# Designing a nanobody against a HicB family antitoxin

The target is a toxin-antitoxin system HicB family antitoxin from Cyanophyceae.

Target sequence: MTLIANYVKRYSYLVEYSTEDEAYLARCVELGIVAHGETQEEALAAIKTATKVHLQMLKEDSEPLPEPLSLQRFSGKLNLRMSPEKHREIVLRAKALGVSINYYINSRL

Starting nanobody, numbered sequentially: QVQLVESGGGLVQPGGSLRLSCAASGFISSIDSMYWVRQAPGKGPEWLSHMKIESGNAKYTDSVKGRFTISRDNAKNTLYLQMNSLKPDDTAVYYCVATVRGRQLRFYWGQGTQVTVSS

Co-folded model of the target and the binder:
Amino acid sequence: MTLIANYVKRYSYLVEYSTEDEAYLARCVELGIVAHGETQEEALAAIKTATKVHLQMLKEDSEPLPEPLSLQRFSGKLNLRMSPEKHREIVLRAKALGVSINYYINSRL
Amino acid sequence: QVQLVESGGGLVQPGGSLRLSCAASGFISSIDSMYWVRQAPGKGPEWLSHMKIESGNAKYTDSVKGRFTISRDNAKNTLYLQMNSLKPDDTAVYYCVATVRGRQLRFYWGQGTQVTVSS
Repeated sequence: MTLIANYVKRYSYLVEYSTEDEAYLARCVELGIVAHGETQEEALAAIKTATKVHLQMLKEDSEPLPEPLSLQRFSGKLNLRMSPEKHREIVLRAKALGVSINYYINSRL
Repeated sequence: QVQLVESGGGLVQPGGSLRLSCAASGFISSIDSMYWVRQAPGKGPEWLSHMKIESGNAKYTDSVKGRFTISRDNAKNTLYLQMNSLKPDDTAVYYCVATVRGRQLRFYWGQGTQVTVSS
């Protein structure tokens, strides 16, 4: 199995009906691309085709192929940026509840 | 939305030529790039060529370089694929594809046109 074929099998796909487009839309999350179909099955097939074509183009352009999220490792650590007002609110609410900021944020996800 | 309609396919002998057309309609001012993709029986889709609409820059996969030429007529909103020196291995359904760039890149396909290269 080629690298492209392996990635197409491992990417995250989301399918939903769009009333605006009057069609099912499918999205490849890692690539940020969208395709459509008249049924859920057709939309999924279309996005997998679009994904393969897009990866082939990236390879021709000597661009890196984004790794599927399912194959990546996550530390659980990240940096957040937010408005000063939201930051103060989070500090206040965590203090009021007697919990850490990390705990407070995680409980609200 | 963007609608794409391909035409110009048919039966041709090895060494022959065909010109495929792809008429675009709908929100065509938003098109970022247009592509030619083919799918042979029992095989997966294969990217052949694309053109950035703003710049006119075109790229080709190695198997068609020097034989196929992508072009467009902006007045008719039509993309062309001139195919020369056709080989039996070029037998496939040929699809026109357009992308629209927004927060995400949206792909639109035509229904395809059959090209058969056979002696």

All structures and outcomes here are computed predictions, and none is measured in the laboratory.

## CDR3 along the target strand

The Leu105→Tyr variant is predicted to bind the target far worse than the starting design. Binder Leu105 rests against target Ile33 and forms backbone hydrogen bonds with target Gly32 and Val34. With tyrosine, the nanobody cannot be placed reliably, perhaps because the ring is too bulky for this site.

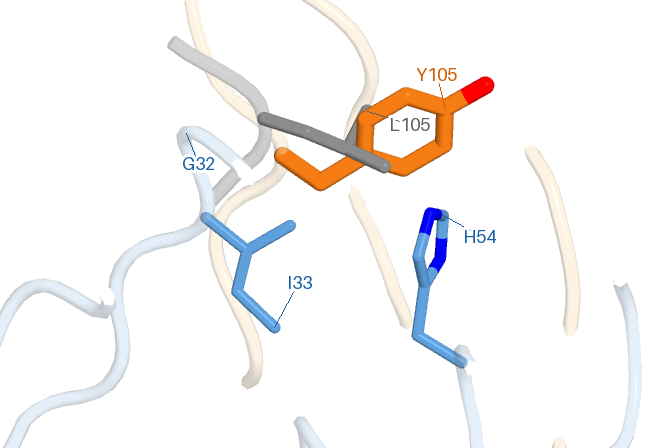
Leu105→Tyr, with the old side chain in gray, the new one in orange, and target Gly32, Ile33 and His54 in blue. In every panel, a dashed line is a polar contact in that particular model; the text counts only contacts that most of the models share.

Gln104→Glu strengthens predicted binding, and this variant becomes the running best. Glutamate keeps the contacts with target Arg27 and Val34, reaches Gly32, and adds a salt bridge to Arg27 that plausibly explains the gain. Elsewhere, binder Tyr35 picks up target Val53, while binder Lys59 loses its packing against target Asp61.

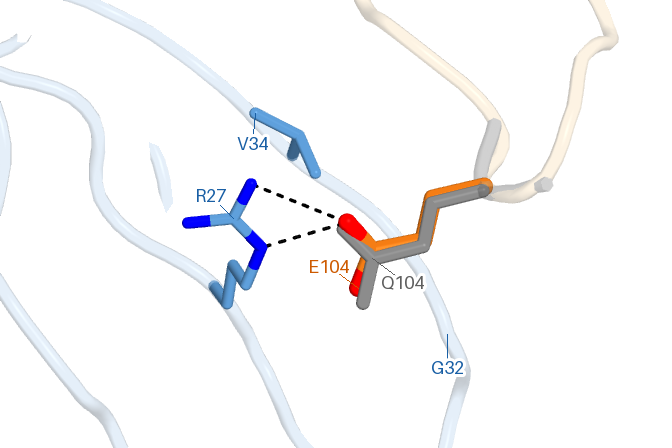
Gln104→Glu beside target Arg27, Gly32 and Val34.

The Tyr108→Leu mutant is expected to bind less avidly than the running best. Binder Tyr108 lies against target His36, whereas leucine finds no lasting partner, and binder Glu104 also loses target Gly32. A flat ring probably meets the histidine better than a branched side chain does.

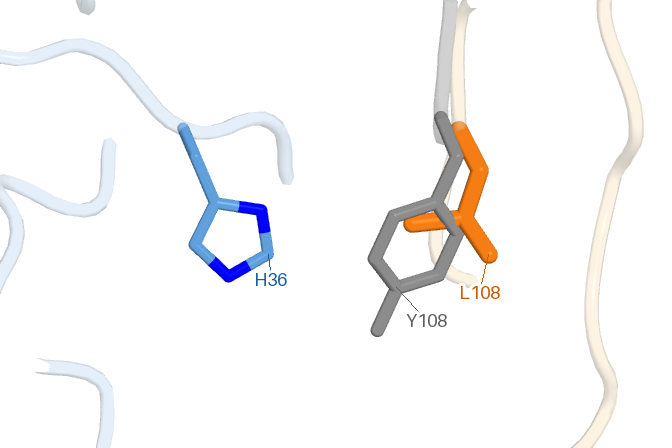
Tyr108→Leu beside target His36.

Predicted affinity following Arg106→Ile is roughly maintained, and the mutation is not kept. Binder Arg106 forms a salt bridge with target Asp21 and leans on Val34, while isoleucine only grazes target Val34 and His36. Binder Lys59 regains its packing against target Asp61. The salt bridge to Asp21 therefore seems dispensable.

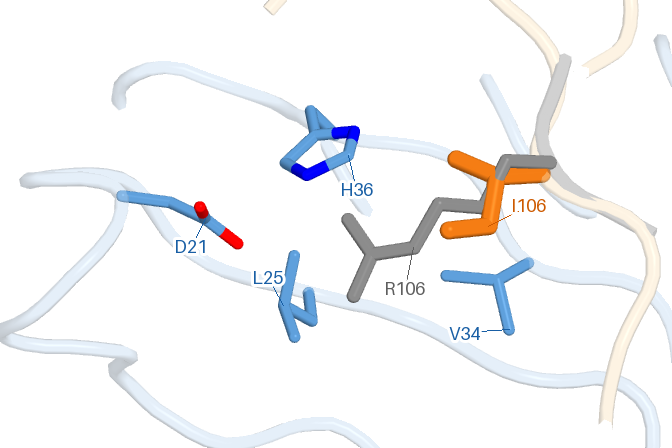
Arg106→Ile with target Asp21, Leu25, Val34 and His36.

## Between the target strand and helix

The Phe107→Trp variant is predicted to bind worse than the running best. Binder Phe107 sits among target Ile33, Ala50 and His54, with its backbone hydrogen-bonded to Val34. Tryptophan keeps all of this and reaches target Val53, and binder Gln1 gains a hydrogen bond to target Asp21. However, binder Pro45 loses its backbone hydrogen bond to target Lys52, suggesting that the larger ring shifts the framework.

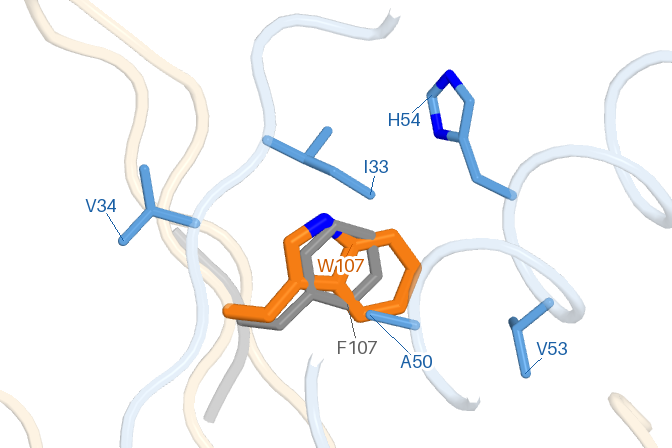
Phe107→Trp among target Ile33, Val34, Ala50, Val53 and His54.

Phe107→Tyr leaves predicted binding essentially unchanged, so phenylalanine stays. Tyrosine preserves the contacts with target Ile33, Val34 and Ala50, and trades packing against His54 for a hydrogen bond to it. The exchange appears to be about even.

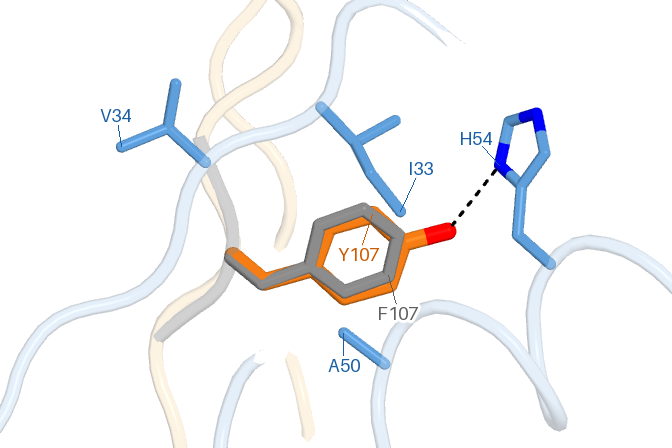
Phe107→Tyr among target Ile33, Val34, Ala50 and His54.

## CDR1 against the target helix

The Tyr35→His mutant is expected to bind much as the running best does, and is not carried forward. Binder Tyr35 touches target Val53 and Met57, while the smaller histidine merely brushes Met57. Full contact here apparently adds little.

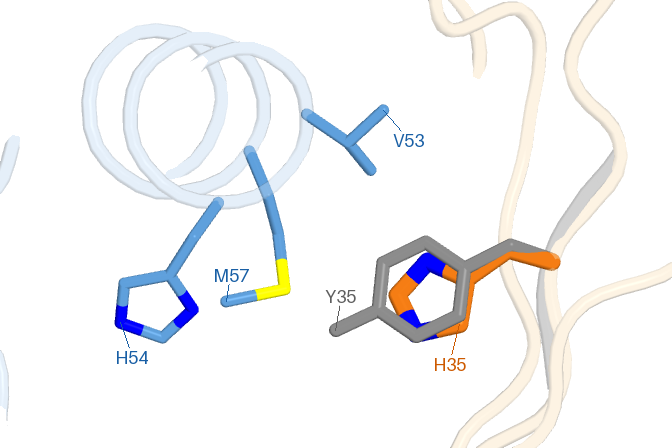
Tyr35→His facing target Val53, His54 and Met57.

Predicted affinity following Tyr35→Arg falls sharply. The complex can no longer be modelled with confidence, so there are no new contacts to compare. A long, charged side chain is probably costly beside nonpolar target Val53 and Met57, even though a smaller ring is tolerated.

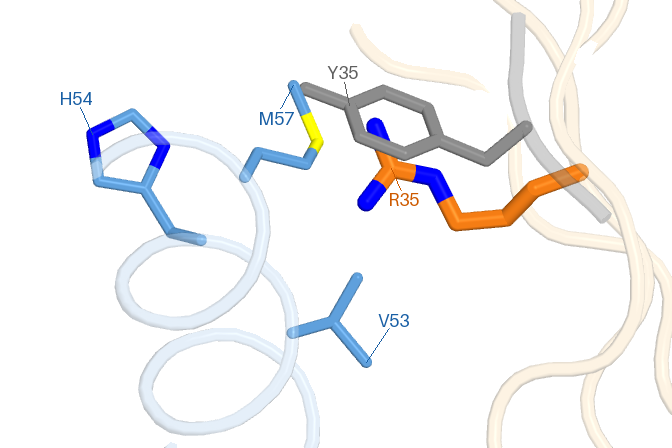
Tyr35→Arg facing target Val53, His54 and Met57.

## CDR3 near target Ile33 and His36

The Leu105→Ile variant is predicted to bind about as well as the running best, which keeps its leucine. Isoleucine reproduces both the contact with target Ile33 and the backbone hydrogen bonds to Gly32 and Val34. The site seems to accept either branching pattern in an aliphatic side chain of this size.

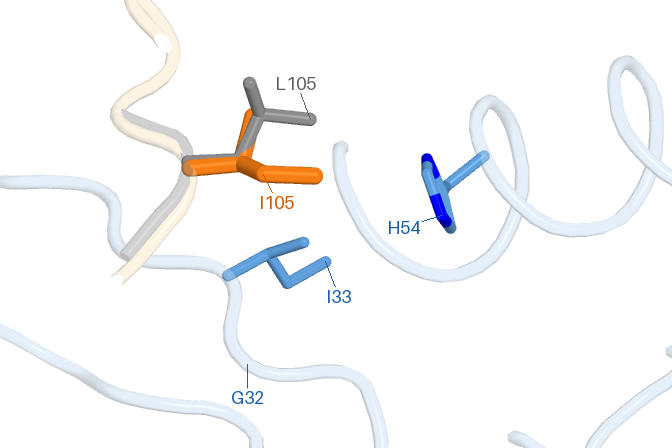
Leu105→Ile near target Gly32, Ile33 and His54.

Phe107→Ile greatly weakens predicted binding. Isoleucine retains target Ala50 and the backbone bond to Val34 but loses Ile33 and His54, and binder Glu104 slips away from target Gly32. The shorter, β-branched side chain probably cannot fill the space between strand and helix.

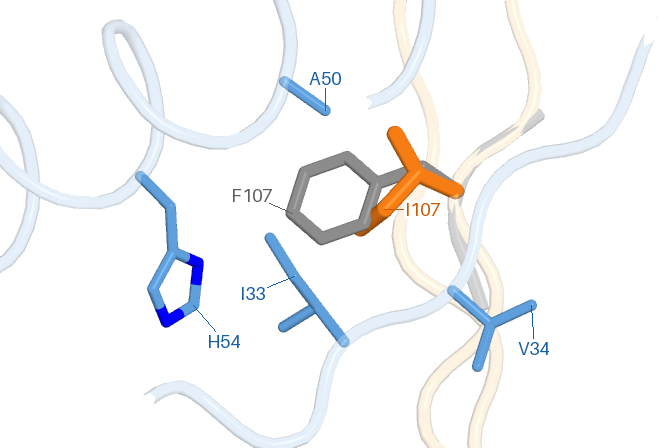
Phe107→Ile among target Ile33, Val34, Ala50 and His54.

The Phe107→Leu mutant is expected to bind far less avidly than the running best. Leucine holds target Ile33, Ala50 and the backbone bond to Val34, yet misses His54. A new hydrogen bond from binder His50 to target Asp61 does not compensate. Together, the substitutions at position 107 suggest a need for a ring that reaches His54 without the bulk of tryptophan.

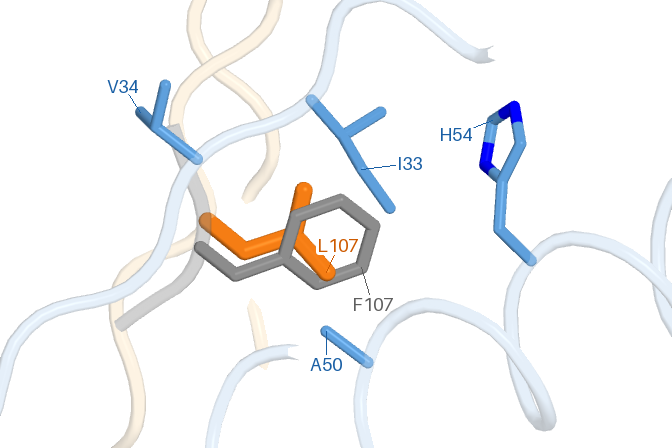
Phe107→Leu among target Ile33, Val34, Ala50 and His54.

Predicted affinity following Tyr108→Lys decreases relative to the running best. Like leucine at this position, lysine fails to sustain the contact with target His36. That two such different side chains fare alike points to the tyrosine itself, probably its ring, as the useful feature.

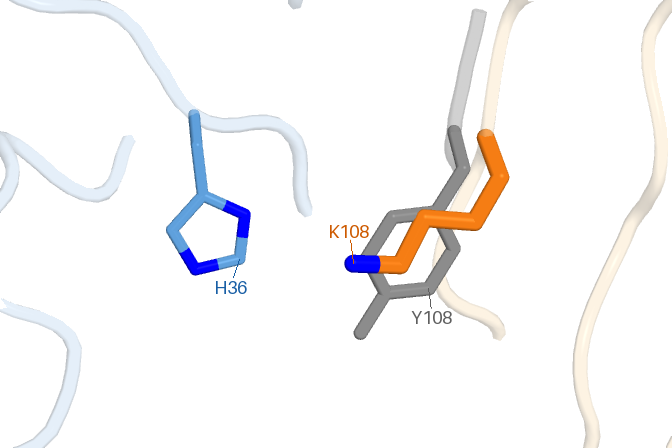
Tyr108→Lys beside target His36.

The Leu105→Phe variant is predicted to bind far worse than the running best. The backbone bonds to target Gly32 and Val34 survive, but the side chain no longer meets Ile33, and binder Glu104 loses target Gly32. Because phenylalanine lacks a hydroxyl, the ring is also the likely problem with tyrosine here.

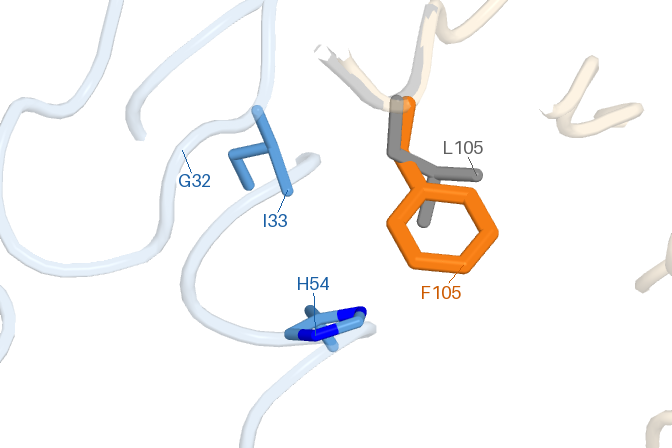
Leu105→Phe near target Gly32, Ile33 and His54.

## CDR3 around target Arg27 and Val34

Glu104→Tyr leaves predicted binding about the same, and glutamate is retained. Tyrosine gives up the salt bridge but still lies against target Arg27, Gly32 and Val34. An aromatic ring can interact favorably with arginine, which may offset the lost charge pair.

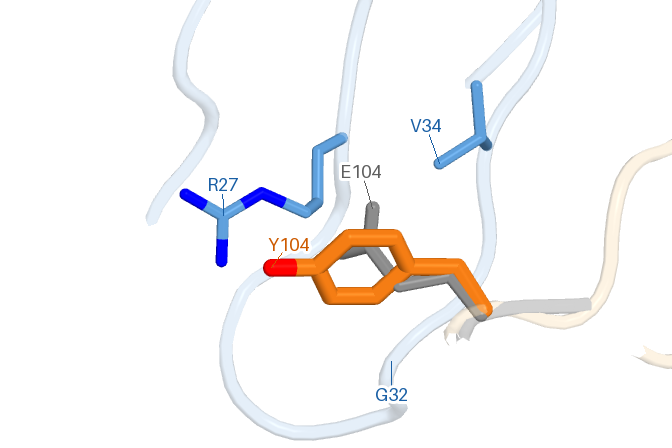
Glu104→Tyr beside target Arg27, Gly32 and Val34.

The Arg106→Tyr mutant is expected to bind more avidly than the running best, and takes its place. Tyrosine keeps the contact with target Val34 and gives up the salt bridge to Asp21. Binder Lys59 again packs against target Asp61, although it also does so with Ile106, without benefit. The ring may cover Val34 better, but the contacts alone do not explain the gain.

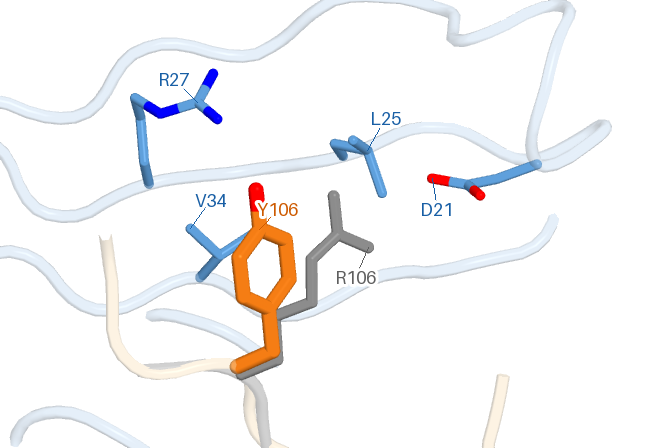
Arg106→Tyr with target Asp21, Leu25, Arg27 and Val34.

Predicted affinity following Leu105→Phe, now made alongside binder Tyr106, drops steeply. Once more the backbone bonds persist while the contact with target Ile33 disappears, and binder Lys59 loses its packing against target Asp61. The neighboring tyrosine apparently does nothing to make room for a ring at position 105.

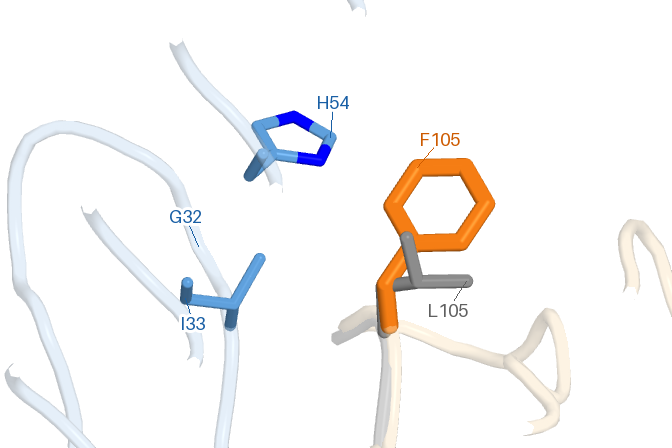
Leu105→Phe shown with target Gly32, Ile33 and His54.

The Tyr106→Phe variant is predicted to bind about as well as the running best, so tyrosine remains. Either ring rests on target Val34, which suggests that the benefit comes from the aromatic surface and owes little to the hydroxyl.

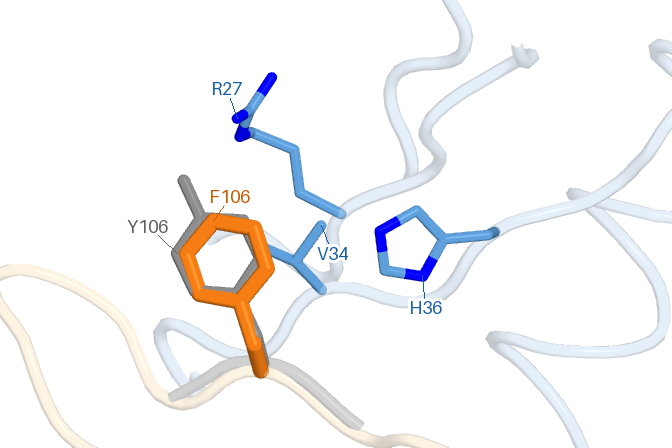
Tyr106→Phe with target Arg27, Val34 and His36.

Glu104→Gln, a return to the starting residue, weakens predicted binding. Glutamine still touches target Gly32 and Val34, but offers Arg27 a hydrogen bond in place of packing and a salt bridge. The charged residue thus outperforms its neutral counterpart with either arginine or tyrosine at binder position 106.

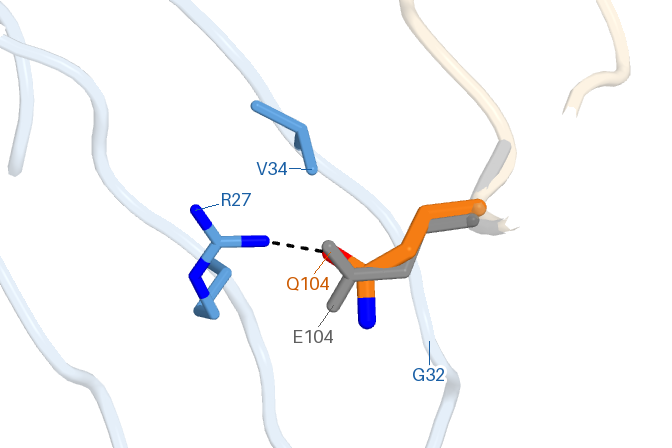
Glu104→Gln beside target Arg27, Gly32 and Val34.

## The interface as a whole

The best design overall carries Gln104→Glu + Arg106→Tyr. It is predicted to bind far better than the starting nanobody, and its interface is modelled with moderate confidence.

Final sequence: QVQLVESGGGLVQPGGSLRLSCAASGFISSIDSMYWVRQAPGKGPEWLSHMKIESGNAKYTDSVKGRFTISRDNAKNTLYLQMNSLKPDDTAVYYCVATVRGRELYFYWGQGTQVTVSS

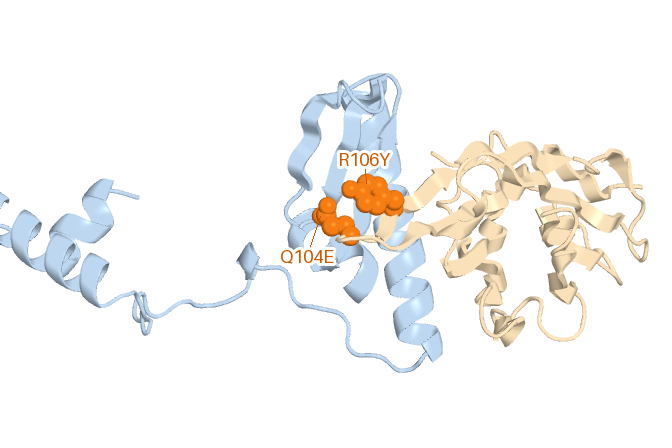
The final complex, with the target in pale blue, the binder in pale orange, and the side chains from Gln104→Glu + Arg106→Tyr as orange spheres.

The predictions favor a CDR3 that pairs with the target strand through the backbones of binder residues 105 and 107. These positions are also demanding about their side chains. Position 105 calls for leucine or isoleucine against target Ile33, and position 107 for phenylalanine or tyrosine spanning target Ile33, Ala50 and His54.

Around this core, the favored binder residues are glutamate or tyrosine at 104 beside target Arg27, tyrosine or phenylalanine at 106 over target Val34, tyrosine at 108 against target His36, and tyrosine or histidine at 35 near target Met57. Binder Val37, Pro45, Trp47, His50, Lys59 and Trp109 also contact the target helix, but their preferences are untested.

The choices predicted to cost most are phenylalanine or tyrosine at 105, leucine or isoleucine at 107, and arginine at 35. Tryptophan at 107, leucine or lysine at 108, and glutamine at 104 carry smaller but clear predicted penalties and are also best avoided.